Antibody Fv variants against a deazaflavin-dependent oxidoreductase

The target is a deazaflavin-dependent oxidoreductase of the nitroreductase family, from Actinomycetes.

Target sequence: MFGSPLVGVVNRLFVGLLGAPVLGRFARRGLTRIRYVGRRSGRTVETPVGYRRAGDEIVINVLAPDKKVWWRNFTGDGGPITLLDVDGGRAGYAVAHRDARGRVEVRVRLG

Starting template, numbered sequentially along VH and along VL: VH: QVQLVQSGAEVKKPGASVKVSCKASGYTSTNHYIHWVRQAPGQGLEWMGRILIIFGIIKYAPRLQDRVTMTRDTSTSTVYMELSSLRSEDTAVYYCARMPFDNTAELYWGQGTTVTVSS VL: DVVMTQSPLSLPVTLGQPASISCKSSQSFVDGDGEANVNWFQQRPGQSPRRLIYETSKRDSGVPDRFSGSGSGTDFTLKISRVEAEDVGVYYCMQLIDYRWTFGQGTRLEIK

Predicted complex (target, then binder):
Amino acid sequence: MFGSPLVGVVNRLFVGLLGAPVLGRFARRGLTRIRYVGRRSGRTVETPVGYRRAGDEIVINVLAPDKKVWWRNFTGDGGPITLLDVDGGRAGYAVAHRDARGRVEVRVRLG
Amino acid sequence: QVQLVQSGAEVKKPGASVKVSCKASGYTSTNHYIHWVRQAPGQGLEWMGRILIIFGIIKYAPRLQDRVTMTRDTSTSTVYMELSSLRSEDTAVYYCARMPFDNTAELYWGQGTTVTVSS
Amino acid sequence: DVVMTQSPLSLPVTLGQPASISCKSSQSFVDGDGEANVNWFQQRPGQSPRRLIYETSKRDSGVPDRFSGSGSGTDFTLKISRVEAEDVGVYYCMQLIDYRWTFGQGTRLEIK
């Protein structure tokens, strides 16, 4: 499970306790379980993530993205997602991007 | 208790349009799709499309995309399906169905709306 | 496009006997979360459809345990261990792929 030890606090813990570092000083950081339906499998899946939040925008920096499958569900046009531990359970729409360095960011617009 | 109540039966002439409503009653989250499915007499179920309620994001069945329009009114918990340029082959019972974002939650169906297209 | 093919299309069954309905998908779907699954719906005469089984083998709330689902890949089965009079109706398999619903053509179950 463990990714790089050199990236901020939230990169240390992926399962149950892990979140992505927050780079902006006005963004709030947190941990949540996400829930979604696999676009090809049709299965309901839950997995824990760390996130940063500003208003109705959630950003998830995917730690060790080549070892994870969940973010691939949100490539292209993206898809619906539930953030189970944000505001007591919030619906969102998630879109994944992979940058030139191979880092993956999943952006969620809360509804 | 969640219920989906659809508008009443319609009789239409070829070339007209029909707009069917589907209203959720009881407590309902917005974390779901409304799907539309129709069934011609003696035939199977045909998926027409769906709308993701909270964001208004729609996908239509390709065979119908030129004639179907789905809309929502979140203030009244109502979705609409409009089918234009009606033909006799569009005679069917039209159902709405509520599908949450995940498979484990309850799946509800409306009672169905009979649309008859005849000259 | 995905095609779901059911067999048989007509299924006369003696009351109290088992029934089995096959559903085959034209394509196999796999992602990192697992293989594609199937849903089963029952439509009694004059009624709206009702989901019986989701994710291939999980019974929906209130569904009697005489109904069971199984399968993987492209081949799926609904079984009724002992058919009762109330089971008369049409049964549909369905796959949820890319948030679209694709139905089989239906299997009409009747009591002999």

All structures and outcomes here are computed predictions, with nothing measured in a lab.

1. VL Y99M removes a tyrosine that hydrogen-bonds to target Asn73 and the Val37 backbone and lies against Arg39, Gly79 and Pro80. Should we worry about binding? No, it is predicted to hold steady, and the template stays. Methionine touches only target Val37, so the ring and hydroxyl seem dispensable.

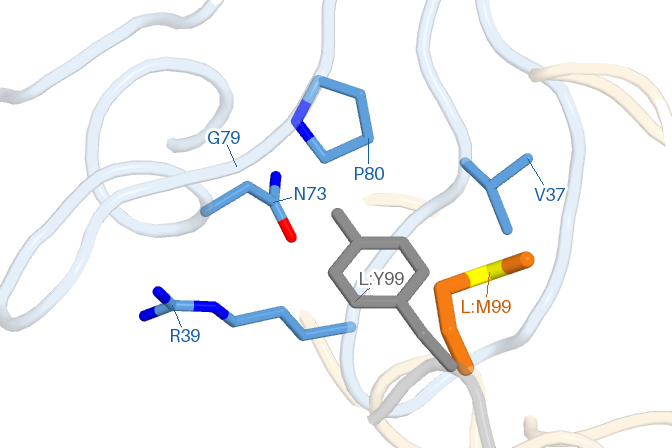
VL Y99M, old side chain gray and new orange, with target Val37, Arg39, Asn73 and Pro80 in blue. Throughout, dashed lines are the polar contacts of just the one model drawn; a bond that most other predictions lack is treated as absent in the text.

2. VH F55D + VL E35L replaces a phenylalanine nestled against target Gly92, Tyr93, Arg109, Leu110 and Gly111, and a glutamate grazing target Ser41 and Arg43. Gain, loss or no change? A large predicted loss, so neither substitution is kept. The variant cannot be placed reliably on the target. Swapping a well-packed ring for a charge is a plausible cause, though the two effects are not separated.

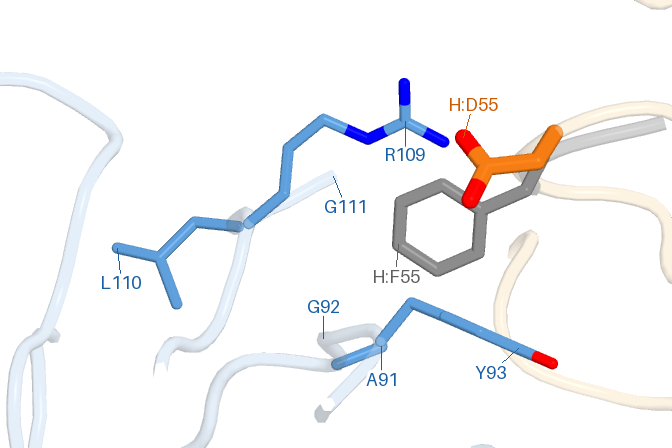
VH F55D, overlaid on the template's pose, with target Gly92, Tyr93, Arg109, Leu110 and Gly111.

3. VH N103T changes an asparagine hydrogen-bonded to the target Gly42 backbone and, through its own backbone, to target Thr44. Does the variant show enhanced affinity over the template? No, predicted affinity is comparable, and the template stands. Threonine trades the Gly42 bond for packing against target Val37 and a side-chain bond to Thr44, apparently an even exchange.

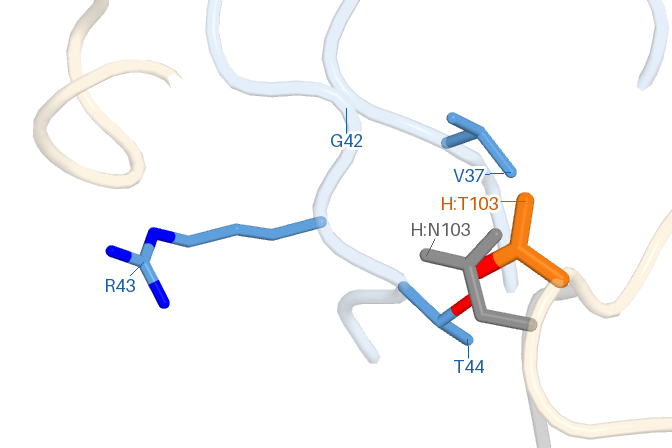
VH N103T with target Val37, Gly42, Arg43 and Thr44.

4. VL I97Q replaces an isoleucine resting against target Arg40. Might this wreck binding? No, modelled binding is about the same, and the template is retained. Glutamine also rests against Arg40, suggesting that this contact tolerates a polar side chain.

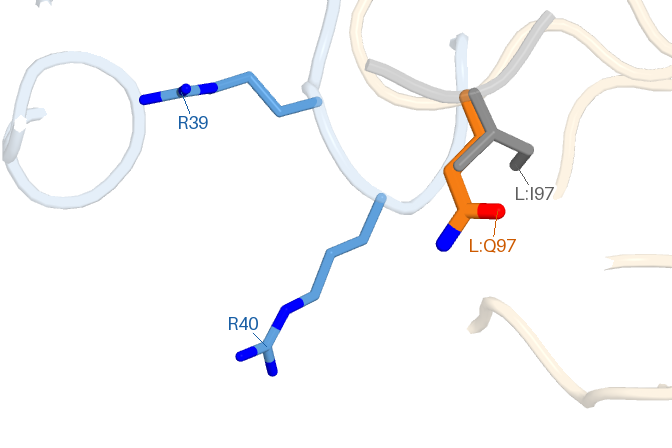
VL I97Q with target Arg39 and Arg40.

5. VH N31Y + VH N103Q replaces one asparagine touching target Ala91 and another bonded to target Gly42 and Thr44. Gain, loss or no change? No appreciable change is predicted, and neither is adopted. VH Tyr31 still touches Ala91, while VH Gln103 keeps the Gly42 bond, loses the Thr44 bond and reaches target Val37. The added bulk seems to bring no net benefit.

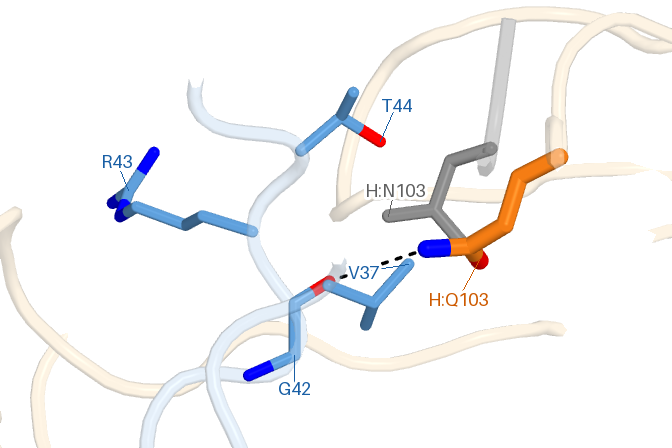
VH N103Q with target Val37, Gly42, Arg43 and Thr44.

6. VL F29H alters a ring lying against target Arg40. Is affinity enhanced over the template? No, it is computed to be comparable, so phenylalanine stays. Histidine only brushes target Arg40 and Ser41, which suggests that close packing here contributes little.

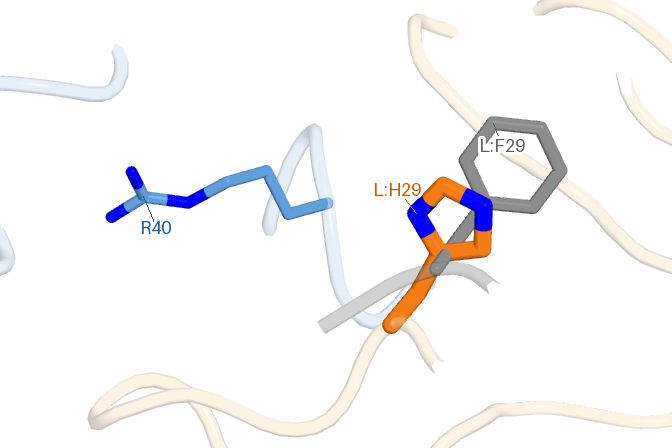
VL F29H with target Arg40.

7. VH F55L removes the ring spanning target Gly92, Tyr93 and Arg109 through Gly111. Is there cause for concern? Yes, binding is predicted to worsen, and the substitution is dropped. Leucine retains only the Tyr93 contact, and VL Asp31 loses hydrogen bonds to target Arg40 and Ser41. This patch probably needs a broad aromatic face as well as hydrophobicity.

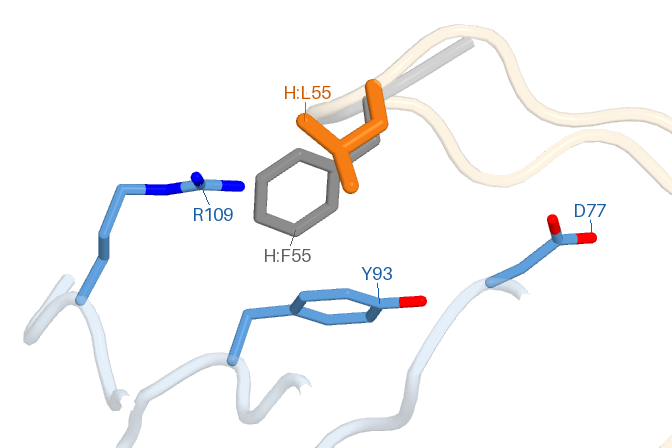
VH F55L, with the template overlaid on the variant's pose, and target Asp77, Tyr93 and Arg109.

8. VL N37S shortens a residue hydrogen-bonded to the backbones of target Ser41 and Gly42. Gain, loss or no change? A large predicted gain, and this becomes the template. Serine keeps the Ser41 bonds and settles against target Arg43, which also gains a hydrogen bond from the VL Ala36 backbone. The smaller side chain likely lets CDR-L1 fit more closely where the target's loop meets a strand.

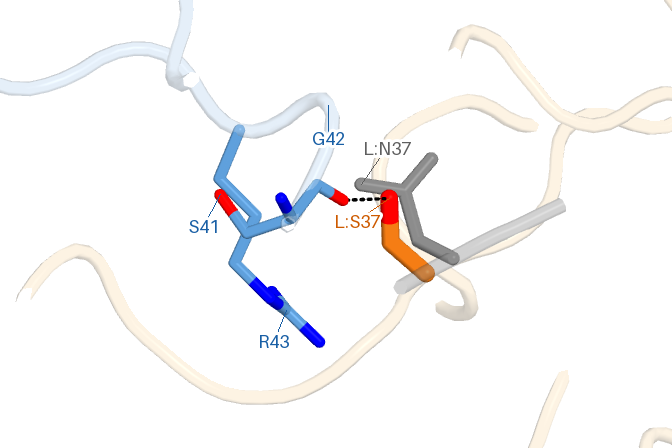
VL N37S with target Ser41, Gly42 and Arg43.

9. VH N103T + VL R100S replaces the asparagine bonded to target Gly42 and Thr44, and an arginine with no consistent target contact. Does this variant show enhanced affinity? Yes, predicted affinity is enhanced, and both substitutions enter the template. Threonine meets target Val37 and bonds to Thr44, and VL Tyr99 also reaches Val37, while serine finds no lasting partner. Since VH N103T alone is neutral on the starting template, the gain could reflect VL R100S, the pairing or the changed background.

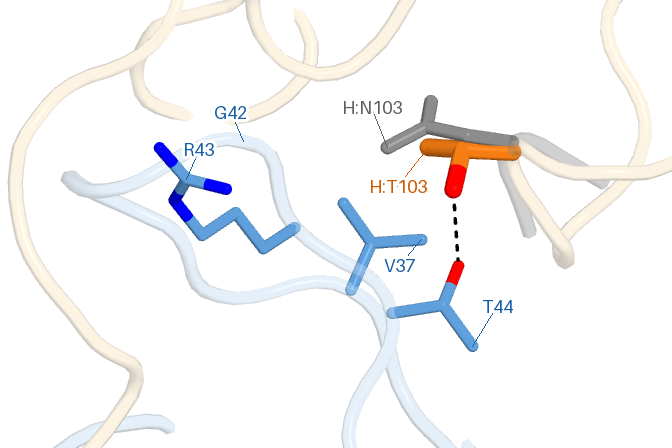
VH N103T, with the preceding template overlaid on the variant's pose, and target Val37, Gly42, Arg43 and Thr44.

10. VL I97V trims the isoleucine touching target Arg40. Should we fear for binding? No, the prediction is about level, and the template is unchanged. Valine merely skims target Arg39 and Arg40. With glutamine also tolerated, this position appears permissive.

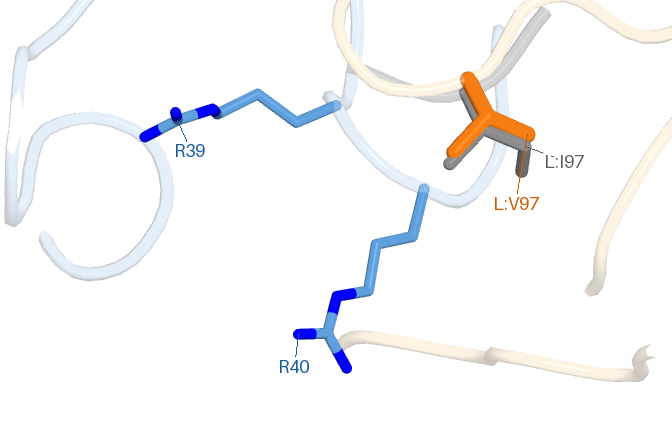
VL I97V with target Arg39 and Arg40.

11. VL L96Q replaces a leucine sitting against target Gly42. Gain, loss or no change? Essentially no change in predicted binding, so leucine remains. Glutamine makes only glancing contact with target Val37, Arg39, Arg40 and Gly42, implying that leucine's packing matters little.

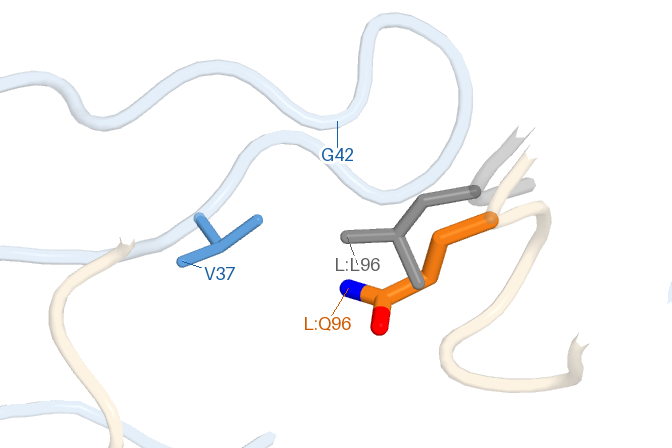
VL L96Q with target Val37 and Gly42.

12. VH I58K replaces an isoleucine that just grazes target Leu6. Is affinity enhanced over the template? Yes, modelled affinity improves, and the substitution is carried forward. Lysine has no stable target contact, so the effect is probably indirect. VH Phe101 gains packing with target Ile81 and VH Asp102 bonds to target Thr82, while some VH contacts with target Pro80, Ala91 and Tyr93 lapse.

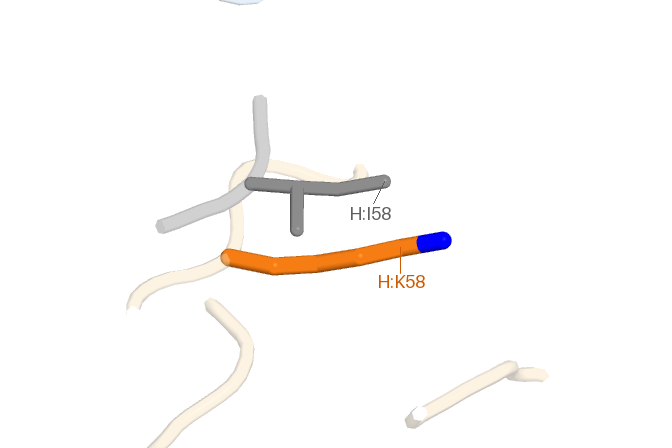
VH I58K, with no target residue near enough to draw.

13. VH K59N removes a lysine that has no persistent contact with the target. Could this damage binding? Yes, binding is predicted to worsen greatly, so lysine stays. Asparagine has no persistent contact either, and direct contacts do not explain the loss. VH Phe101 leaves target Ile81 and VH Asp102 loses its bond to target Thr82, hinting at a shift in how VH sits.

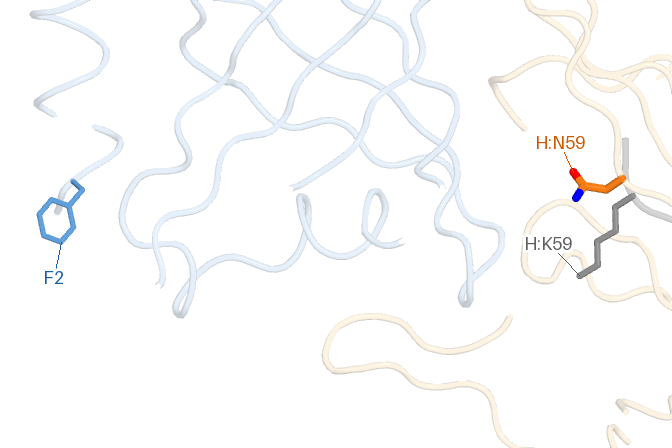
VH K59N with target Phe2.

14. VH Y33F takes the hydroxyl off a tyrosine lightly touching target Pro80. Gain, loss or no change? A predicted loss, and the template stands. Phenylalanine lies more firmly against Pro80, but VH Phe101 and VH Asp102 lose their contacts with target Ile81 and Thr82, respectively. The hydroxyl may help sustain that arrangement.

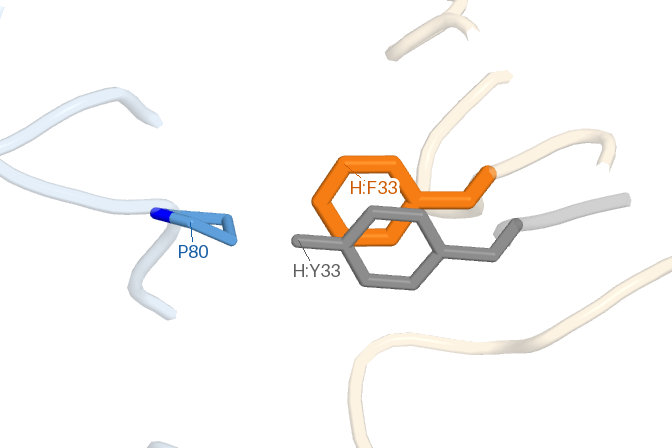
VH Y33F with target Pro80.

15. VL S37E replaces the serine that bonds to target Ser41 and touches target Arg43. Does the variant show enhanced affinity over the template? No, predicted affinity is greatly diminished, and serine is kept. Glutamate forms a salt bridge with Arg43, yet the side-chain bond to Ser41 and the VL Ala36 bond to Arg43 disappear. As asparagine also fares much worse than serine, small size probably matters more here than charge pairing.

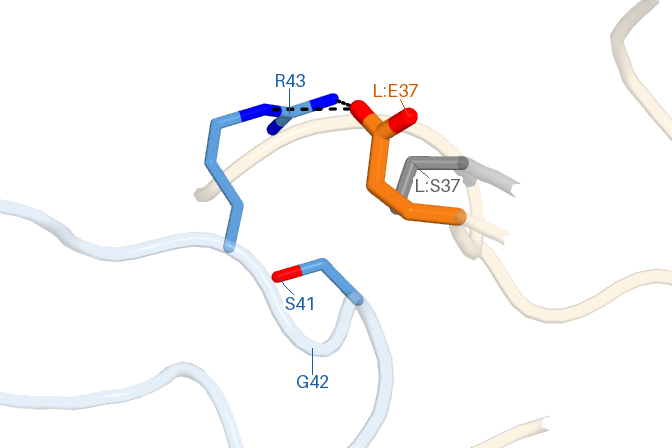
VL S37E with target Ser41, Gly42 and Arg43.

The best design overall is variant 12, which carries VH I58K + VH N103T + VL N37S + VL R100S and is predicted to bind far better than the start. In its confidently modelled interface, VH Thr104 makes the contacts with target Val37 and Thr44 seen earlier for VH Thr103.

Final sequence: VH: QVQLVQSGAEVKKPGASVKVSCKASGYTSTNHYIHWVRQAPGQGLEWMGRILIIFGIKKYAPRLQDRVTMTRDTSTSTVYMELSSLRSEDTAVYYCARMPFDTTAELYWGQGTTVTVSS VL: DVVMTQSPLSLPVTLGQPASISCKSSQSFVDGDGEASVNWFQQRPGQSPRRLIYETSKRDSGVPDRFSGSGSGTDFTLKISRVEAEDVGVYYCMQLIDYSWTFGQGTRLEIK

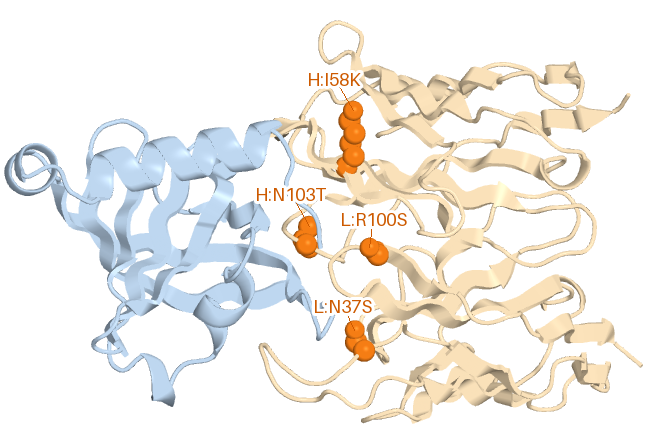
The whole final complex, target pale blue and binder pale orange, with side chains that differ from the start as orange spheres.

The predictions favor a binder that follows the target closely from Val37 to Thr44. A small serine at VL 37 suits the backbone of target Ser41, and a CDR-H3 threonine suits target Val37 and Thr44. Acidic side chains meet the target's arginines: VL Asp98 with Arg39, VL Asp31 with Arg40, VL Glu55 with Arg43 and VH Asp102 with Arg35, although these pairs are not tested by substitution.

On the neighboring strands, the predictions favor an aromatic ring at VH 55 against target Gly92 and Tyr93, with VH Phe101 reaching target Ile81 and VH Asp102 bonding to target Thr82. They also prefer lysines at VH 58 and 59 and tyrosine at VH 33, despite little direct contact. VL 29, 96, 97 and 99 tolerate the substitutions tried. The changes to avoid are a larger side chain at VL 37, even one offering a salt bridge, and removal of the VH 55 ring, the VH 59 lysine or the VH 33 hydroxyl.